Researcher: The target is a DUF4489 domain-containing protein: MSEIKELICDCDCDRHCDCCCDKSRDCECKLFCKCEKRKNIRPNRTTIKCGTPGSVTLPLATIAGTAYTVATVNVDTRGFENPCIKFEFASNINTTAAIISLNFQVFKQCKGQLTPIPVGPTWVFSRLVAITDSNTFTFFVCDCDICDEECCTYSVVATVAGVATVGVTAINNATLSAIVVDNSSCGC

The starting design is a 92-residue minibinder: GNYEIEELQNSDYVAVYRVYDDDNDMIVFVEKLEDSYRVVVIFDKDADKFEGMKNIDEFLDKYAYVEEIFDAESPEEALDKAMDLFEEKLSQ

Backbone model:
Amino acid sequence: MSEIKELICDCDCDRHCDCCCDKSRDCECKLFCKCEKRKNIRPNRTTIKCGTPGSVTLPLATIAGTAYTVATVNVDTRGFENPCIKFEFASNINTTAAIISLNFQVFKQCKGQLTPIPVGPTWVFSRLVAITDSNTFTFFVCDCDICDEECCTYSVVATVAGVATVGVTAINNATLSAIVVDNSSCGC
Amino acid sequence: GNYEIEELQNSDYVAVYRVYDDDNDMIVFVEKLEDSYRVVVIFDKDADKFEGMKNIDEFLDKYAYVEEIFDAESPEEALDKAMDLFEEKLSQ
């Protein structure tokens, strides 16, 4: 085993960074051991980013097409040769007296982009709730087609796909996390 | 017919009723609009068929036995009007 050394620390709660450093201060520091001899294989880098949990209560007169950003996470892939990101989303959706359909979609916006780009499929939450219901709603998405190494903001957007009857719906504990892996050792 | 009516919810914006007898079991949503009430009548057995559907209009077309706006002075009056329409459709 060549020397492997954890690389300390992508942690910086830089108060001025607006796209790559999450102000949540959920930074993780890692030490990497450096390999002395080149072996045609090097340790894959892995970084974990956790966004701050969000909460959104839909207004009582919510109409179809209305969109809410419920979670975000900032991911910096600079320094990765062939990055691949797994996103995980979890939330609690509390619904009272409603017939509602919500579409959840991950969007990516990197520095200099005007329009967010969808990542992965649309995830559907549809319920008819006569009294009150509480659901844990989760999904994951992978983004492995990253050609440019940069800082990007990933967001989960819940869009009201339809409301047949207005009620109270709250999306609580909405959390988006990212695991970034460098795939350079295995190729694309 | 002679239905038992249970008020499940009543807020500033929506009232929800369970309406049932030996043969029928319905959930009725009465949305309070500015000058009227929008009423949706759905059989209880169909409530879970909406789960996972992206298109509410498709669900309503298939499973909302009544979907209508009524001029009424109260949610209860709107419910009565909706159940009259329900009975008309049921007899067809």
């Amino acid at each position: 085993m060549s020397e492997i050394k954890e690389l300390i620390c992508d942690c910086d709660c830089d108060r001025h960074c607006d796209c790559c450093c999450d102000k949540s201060r959920d930074c993780e520091c890692k030490l990497f051991c450096k390999c002395e001899k080149r072996k045609n294989i090097r340790p894959n880098r892995t970084t974990i980013k956790c966004g701050t949990p969000g909460s959104v209560t839909l207004p009582l007169a919510t109409i179809a097409g209305t969109a809410y950003t419920v979670a975000t996470v900032n991911v910096d892939t600079r320094g990765f040769e062939n990055p691949c990101i797994k996103f995980e989303f979890a939330s609690n959706i509390n619904t009272t007296a409603a017939i509602i359909s919500l579409n959840f979609q991950v969007f990516k916006q990197c520095k200099g982009q005007l329009t967010p780009i969808p990542v992965g499929p649309t995830w559907v939450f549809s319920r008819l709730v006569a009294i009150t219901d509480s659901n844990t709603f989760t999904f994951f998405v992978c983004d492995c087609d990253i050609c440019d190494e940069e800082c990007c903001t990933y967001s989960v957007v819940a869009t009201v796909a339809g409301v047949a009857t207005v009620g109270v719906t709250a999306i609580n504990n909405a959390t988006l996390s990212a695991i970034v892996v460098d795939n350079s050792s295995c190729g694309c | 017919g002679n239905y038992e009516i249970e008020e499940l919810q009543n807020s500033d914006y929506v009232a929800v009723y369970r309406v049932y007898d030996d043969d029928n079991d319905m959930i009725v949503f009465v949305e309070k609009l500015e000058d009227s009430y929008r009423v949706v009548v759905i059989f209880d057995k169909d409530a879970d068929k909406f789960e996972g559907m992206k298109n509410i209009d498709e669900f309503l077309d298939k499973y909302a036995y009544v979907e209508e706006i009524f001029d009424a002075e109260s949610p209860e009056e709107a419910l009565d009007k909706a159940m009259d329409l329900f009975e008309e459709k049921l007899s067809q």

How does it sit?

Modeller: All structures and binding effects here are computed, not measured. The binder lays a sheet and two helices against a largely nonpolar patch of target strands and loops. From the sheet, Phe29 meets the target's Ala97, Ala98, Ile99, Leu128, Val129 and Thr165. The first helix supplies Phe50, and the second Ile56 and Phe59.

Researcher: In the binder's helices, Ala47 touches the target's Leu128, and Ile56 its Ile99 and Gly162 to Ala164. Would A47Y+I56L likely compromise the hold on the target?

Modeller: Yes, it likely would. The candidate has no reliable placement. Tyrosine may crowd Leu128, or leucine's different branching may fit poorly; the two can't be separated.

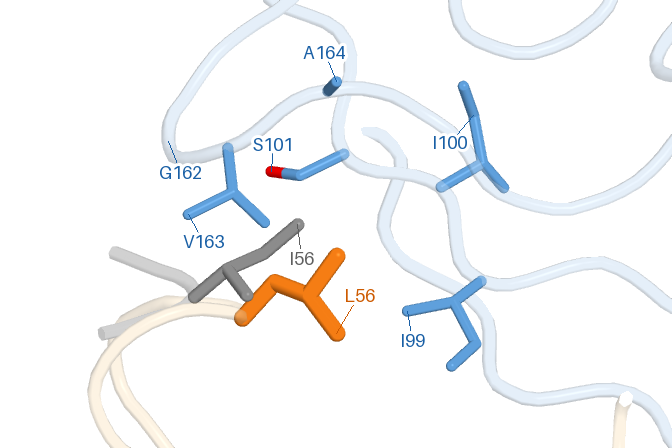
I56L beside the target's Ile99 and Gly162 to Ala164, with the old side chain gray, the new one orange and target residues blue. Here and below, any dashes link polar atoms that lie close in one sampled model; some don't hold up in repeat predictions, and the text doesn't count them.

Researcher: The binder's Phe50 lies against the target's Ile99 to Ser101, Ser126 and Arg127. How does F50Y change affinity?

Modeller: It probably lowers it, and the pose becomes uncertain. The added hydroxyl may lack room or a hydrogen-bond partner.

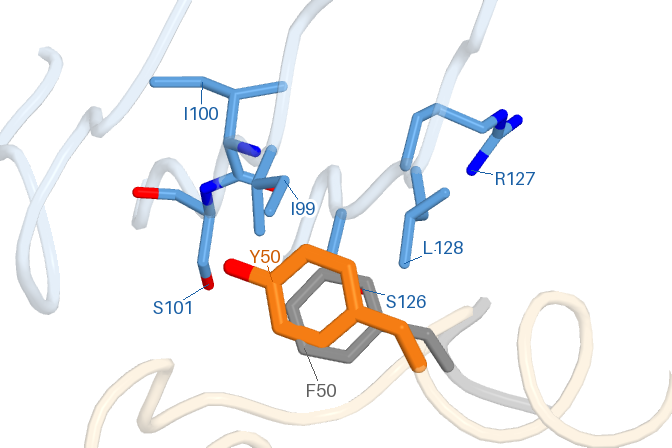
F50Y near the target's Ile99, Ser126 and Arg127.

Researcher: Ile42, on the binder's fourth strand, touches the target's Leu128, and Ile56 meets its Ile99. True or false: I42D+I56Y binds less tightly than the working design, still the starting one.

Modeller: True, far less tightly in the prediction, with no dependable pose. A charge beside Leu128 could be costly, as could a bulky ring at 56.

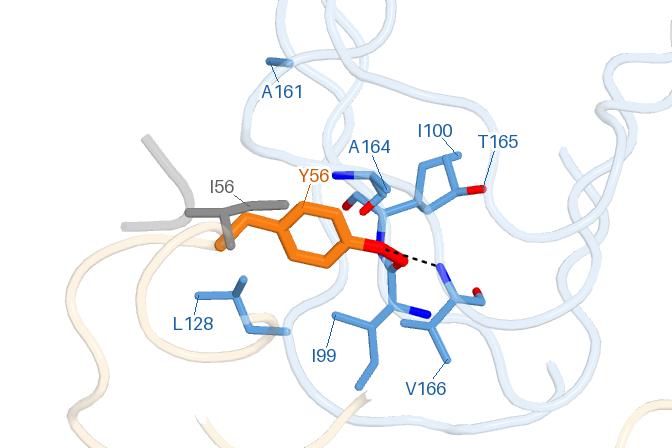
I56Y, from the paired change, near the target's Ile99 and Ala164.

Researcher: Would I56F alone, replacing the isoleucine against the target's Ile99 and 162–164 loop, likely compromise the hold?

Modeller: Yes, severely, by prediction. No clear binding arrangement emerges. A rigid ring may fit poorly beside that loop, however hydrophobic it is.

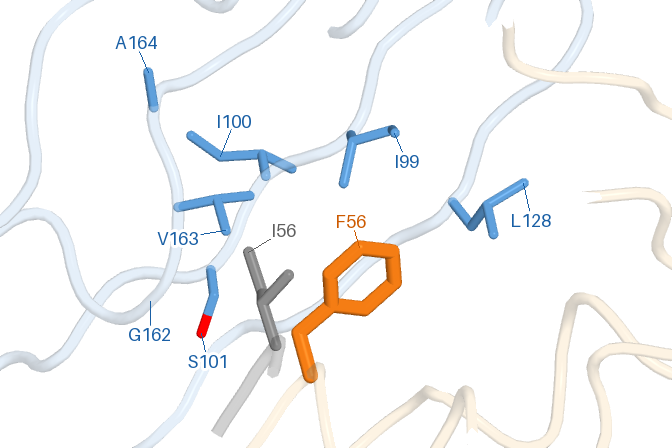
I56F beside the target's Ile99 and Gly162 to Ala164.

Researcher: On the binder's third strand, Phe29 covers the target's Ala97 to Ile99 and Leu128, while Glu31 grazes Ala164 to Val166. How does F29Y+E31D change affinity?

Modeller: It probably lowers it greatly, leaving the pose unresolved. Burying a hydroxyl or drawing the carboxylate closer to the binder's backbone could each be responsible.

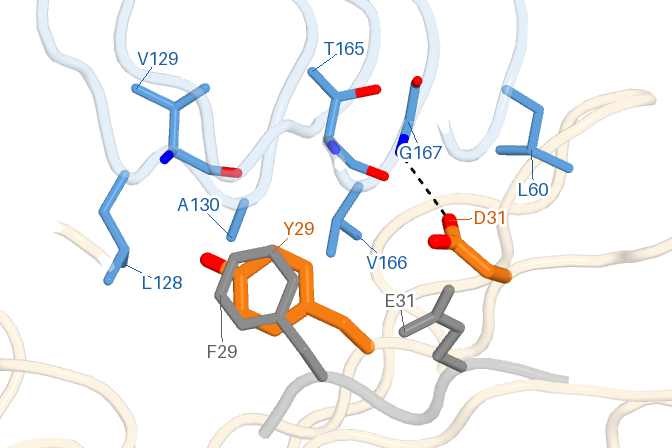
F29Y+E31D near the target's Leu128, Val129 and Thr165.

Researcher: Phe50 spans the target's Ile99 and Ser126 strands, while the binder's Leu60, in the second helix, makes no lasting target contact. True or false: F50K+L60Q binds less tightly than the working design.

Modeller: True, much less tightly as modelled, with no trustworthy placement. Losing the ring is a plausible cause, though glutamine might also unsettle the binder.

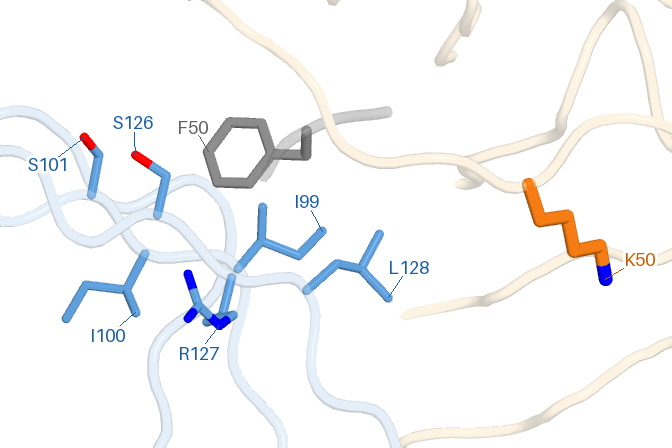
F50K, laid onto the earlier pose, near the target's Ile99, Ser126 and Arg127.

Researcher: Gly52, in the binder's first helix, brushes the target's Val124 and Ser126. Would G52D+L60M, which also replaces that noncontacting leucine, likely compromise the hold?

Modeller: Yes, a large loss is expected, and the pose is uncertain. Aspartate may not fit where glycine does, but methionine's part is unknown.

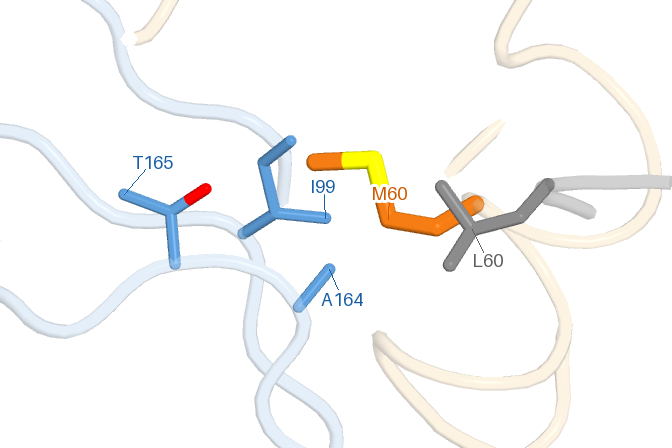
L60M, laid onto the earlier pose, near the target's Ile99, Ala164 and Thr165.

Researcher: How does G52F alone, at that glancing contact with the target's Val124 and Ser126, change affinity?

Modeller: It probably lowers it sharply, with no settled pose. Both replacements suggest the site needs glycine's small size or backbone freedom.

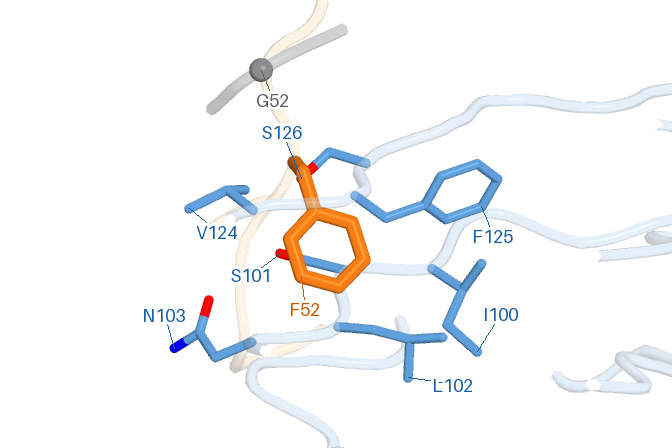
G52F, laid onto the earlier pose, near the target's Val124 and Ser126.

Researcher: True or false: I56T, altering the contact with the target's Ile99 and 162–164 loop, binds less tightly than the working design.

Modeller: True, with a large predicted loss and no reliable placement. Threonine keeps the branching but may be too short to cover Ile99 or reach a polar partner.

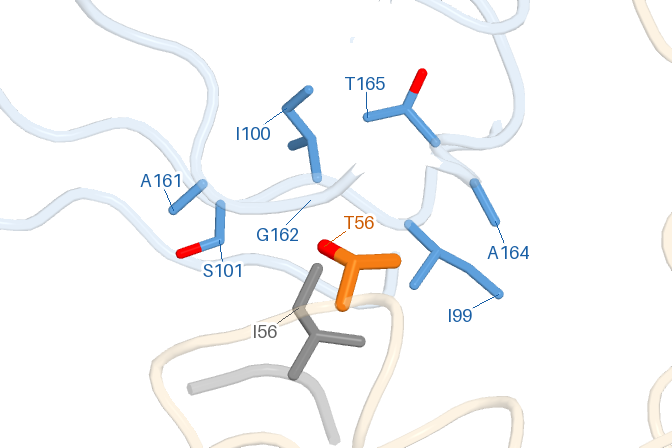
I56T near the target's Ile99, Gly162 and Ala164.

Researcher: Would I56K, replacing that same nonpolar contact with Ile99 and the loop, likely compromise the hold?

Modeller: Unlikely; the hold would probably tighten, and this becomes the working design. Lys56 touches the target's Ile99 and Val163 and hydrogen-bonds to the backbone of Ile99 and Ala164. Its flexible chain seems to supply nonpolar contact while bringing an amine to backbone carbonyls, which no other replacement offers. Meanwhile, the binder's Phe29 leaves Val129 and its Ile42 leaves Leu128.

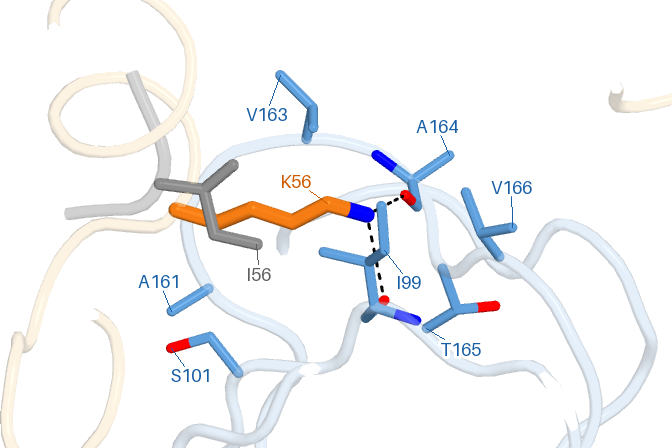
I56K near the target's Ile99, Val163 and Ala164.

Researcher: The binder's Glu31 now skims the target's Ala61, Thr165 and Val166. How does E31Q change affinity?

Modeller: It probably lowers it greatly, and the pose becomes doubtful. Such faint contacts don't explain the loss.

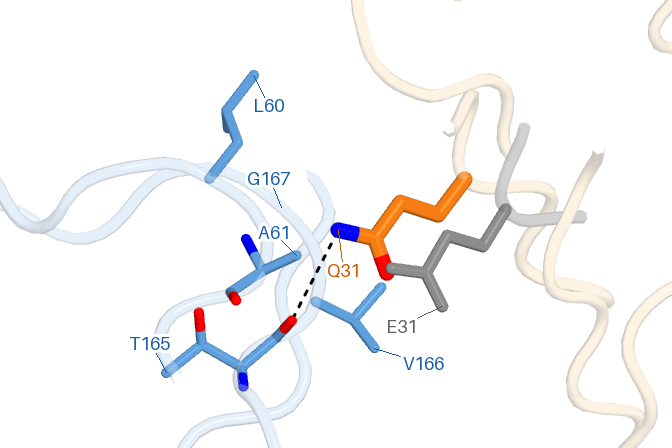
E31Q near the target's Ala61, Thr165 and Val166.

Researcher: Phe50 now touches the target's Leu128 as well as Ile99 to Ser101, Ser126 and Arg127. True or false: F50H binds less tightly than the working design.

Modeller: True, far less tightly by prediction, with no convincing pose. Histidine's smaller, more polar ring probably covers this surface poorly.

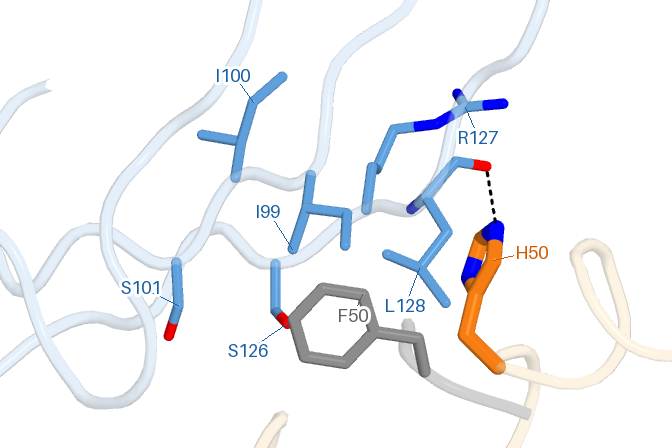
F50H near the target's Ile99, Arg127 and Leu128.

Researcher: Val16, on the binder's second strand, touches the target's Ala97 and Ala130, and Glu31 still skims Ala61, Thr165 and Val166. Would V16S+E31Q likely compromise the hold?

Modeller: Unlikely; the hold would probably tighten greatly, and both changes join Lys56 in the working design. Ser16 hydrogen-bonds to the target's Ala130 backbone. Gln31 rests against Val166 and Gly167, hydrogen-bonding to the latter's backbone. The binder's Gln9 trades Ala97 for Thr96 and a hydrogen bond to Thr132, and its Val14 gains Thr96. Its Tyr13 leaves the target's Leu60, and Phe50 leaves Ser101.

Since E31Q alone is predicted to hurt, the small serine may permit a seating in which glutamine finds its partner. V16S isn't tested alone, so the gain belongs to the pair.

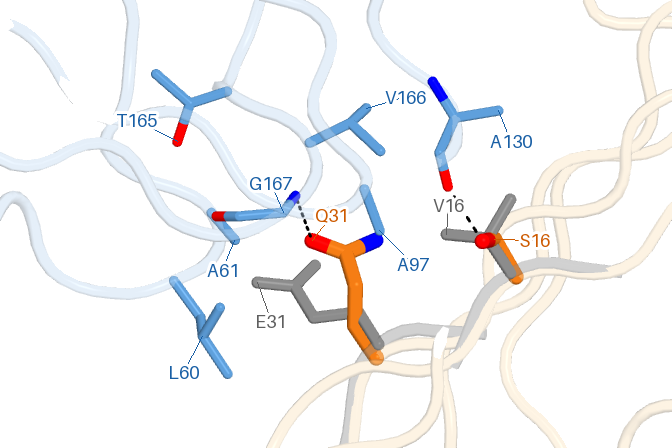
V16S+E31Q, with the old binder laid onto the new pose, near the target's Ala130, Val166 and Gly167.

Researcher: The binder's Ile42 now only grazes the target's Ile99. How does I42T change affinity?

Modeller: It probably lowers it steeply, with no dependable pose. That light contact explains little; isoleucine may instead support the binder's own core.

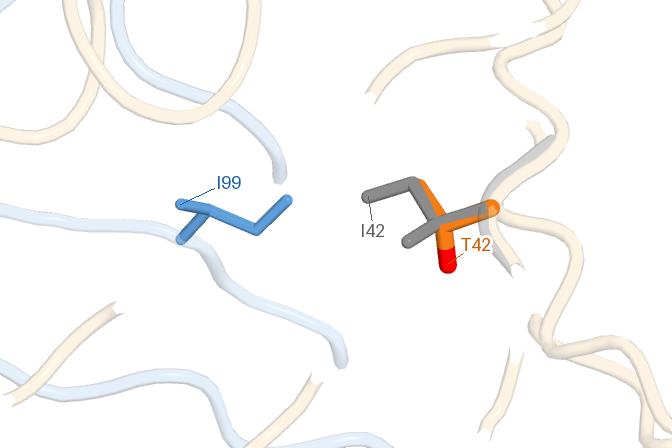
I42T, laid onto the earlier pose, beside the target's Ile99.

Researcher: Phe50 currently covers the target's Ile99 and Ser126 to Leu128. True or false: F50D binds less tightly than the working design.

Modeller: True, much less tightly as computed, and its placement is unclear. Despite nearby Arg127, a short carboxylate seems no substitute for a broad nonpolar face.

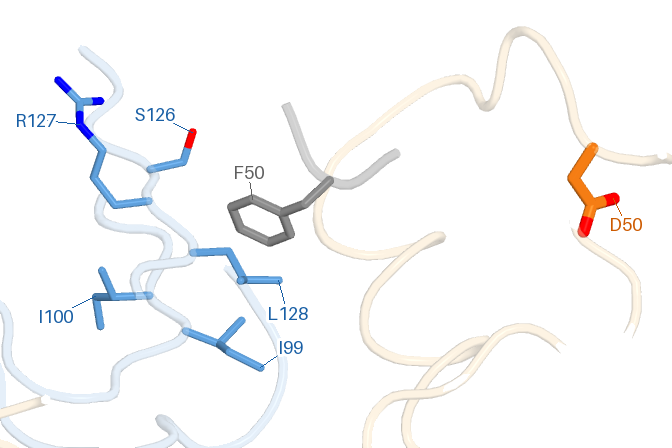
F50D, laid onto the earlier pose, near the target's Ile99, Arg127 and Leu128.

Researcher: Gln9, on the binder's first strand, touches the target's Thr96 and hydrogen-bonds to Thr132, while Phe50 covers the same patch as before. Would Q9L+F50Q likely compromise the hold?

Modeller: Yes, probably severely, with no firm pose. Losing Phe50 fits the other results at that position, but leucine also cannot keep the Thr132 bond, so neither is isolated.

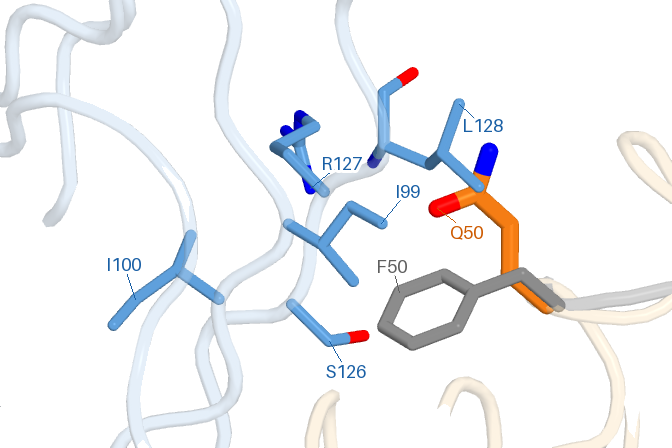
F50Q, laid onto the earlier pose, near the target's Ile99, Ser126 and Leu128.

Researcher: The binder's Phe29 now reaches the target's Ala97 to Ile99, Leu128, Ala130 and Val166. How does F29I change affinity?

Modeller: It probably lowers it greatly. Ile29 keeps Ala97, Ile99 and Leu128 but misses the rest, suggesting it is too small to span the patch. Elsewhere, the binder's Tyr13, Ile27 and Val40 gain contact with the target's Leu60, Ala130 and Ile99, respectively. However, its Val14 loses Val168, Lys56 loses Ser126, and Arg38 loses a hydrogen bond to the Thr165 backbone.

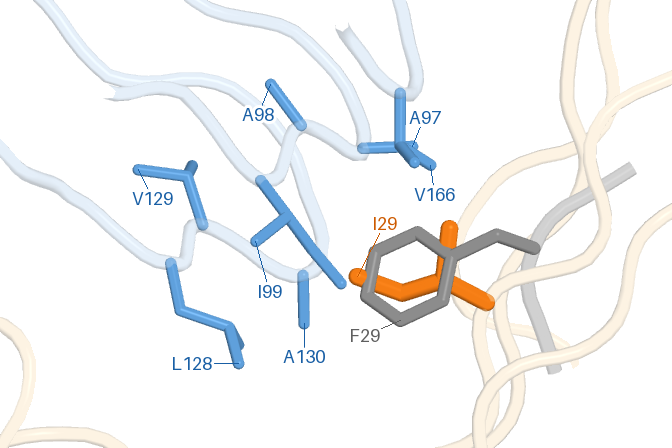
F29I near the target's Ala97, Ile99 and Leu128.

Researcher: Gln9 still meets the target's Thr96 and bonds to Thr132. True or false: Q9F binds less tightly than the working design.

Modeller: False; it is predicted to bind more tightly and becomes the working design. Phe9 lies against the target's Thr96 and Ile131, while the binder's Val14 leaves Thr96. Covering Ile131 with a ring apparently outweighs the lost hydrogen bond.

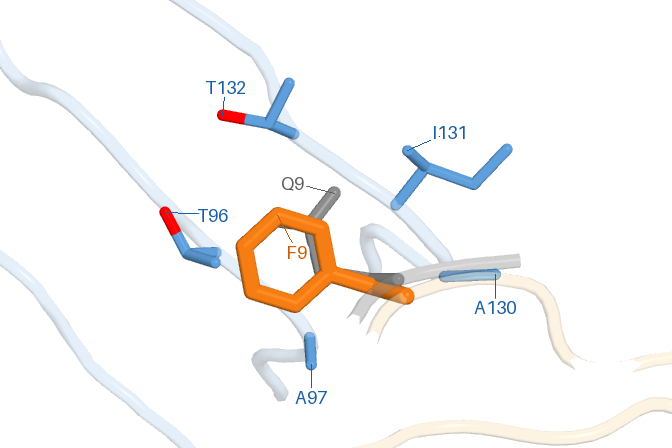
Q9F near the target's Thr96, Ile131 and Thr132.

Researcher: Which design is best overall?

Modeller: The one carrying Q9F+V16S+E31Q+I56K: GNYEIEELFNSDYVASYRVYDDDNDMIVFVQKLEDSYRVVVIFDKDADKFEGMKNKDEFLDKYAYVEEIFDAESPEEALDKAMDLFEEKLSQ

It is predicted to bind far better than the start, with a confidently modelled interface.

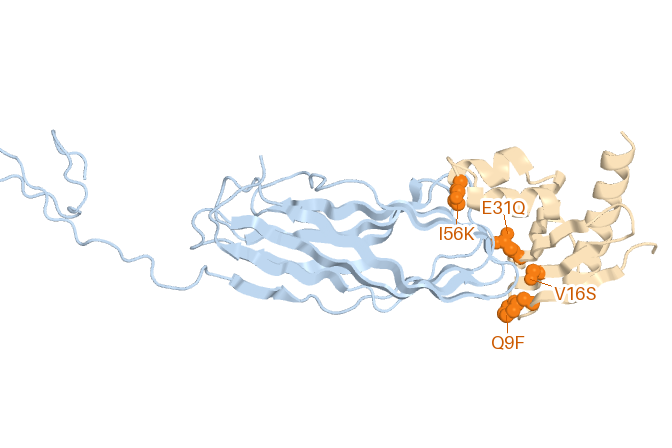
The final complex, with the target pale blue, the binder pale orange and the changed side chains as orange spheres.

Researcher: What does this target want from a binder?

Modeller: The predictions favor a nonpolar center with polar groups reaching the target's backbone around it. Phenylalanine suits binder position 29, over the target's Ala97 to Ile99 and Val166; position 50, over Ser126 to Leu128; and position 9, over Thr96 and Ile131. The binder's Phe59 and Leu60 also end up covering Ile99.

Ser16 and Gln31 are favored together, bonding to the target's backbone at Ala130 and Gly167, while the binder's Arg38 bonds to that of Thr165. Lysine is preferred at 56, though it ends up against the target's Ser126 without its earlier hydrogen bonds, so those may not explain its lasting value.

The predictions argue against shrinking Phe29, making Phe50 or Ile42 more polar, enlarging Gly52, putting a ring or threonine at 56, and introducing Gln31 without Ser16.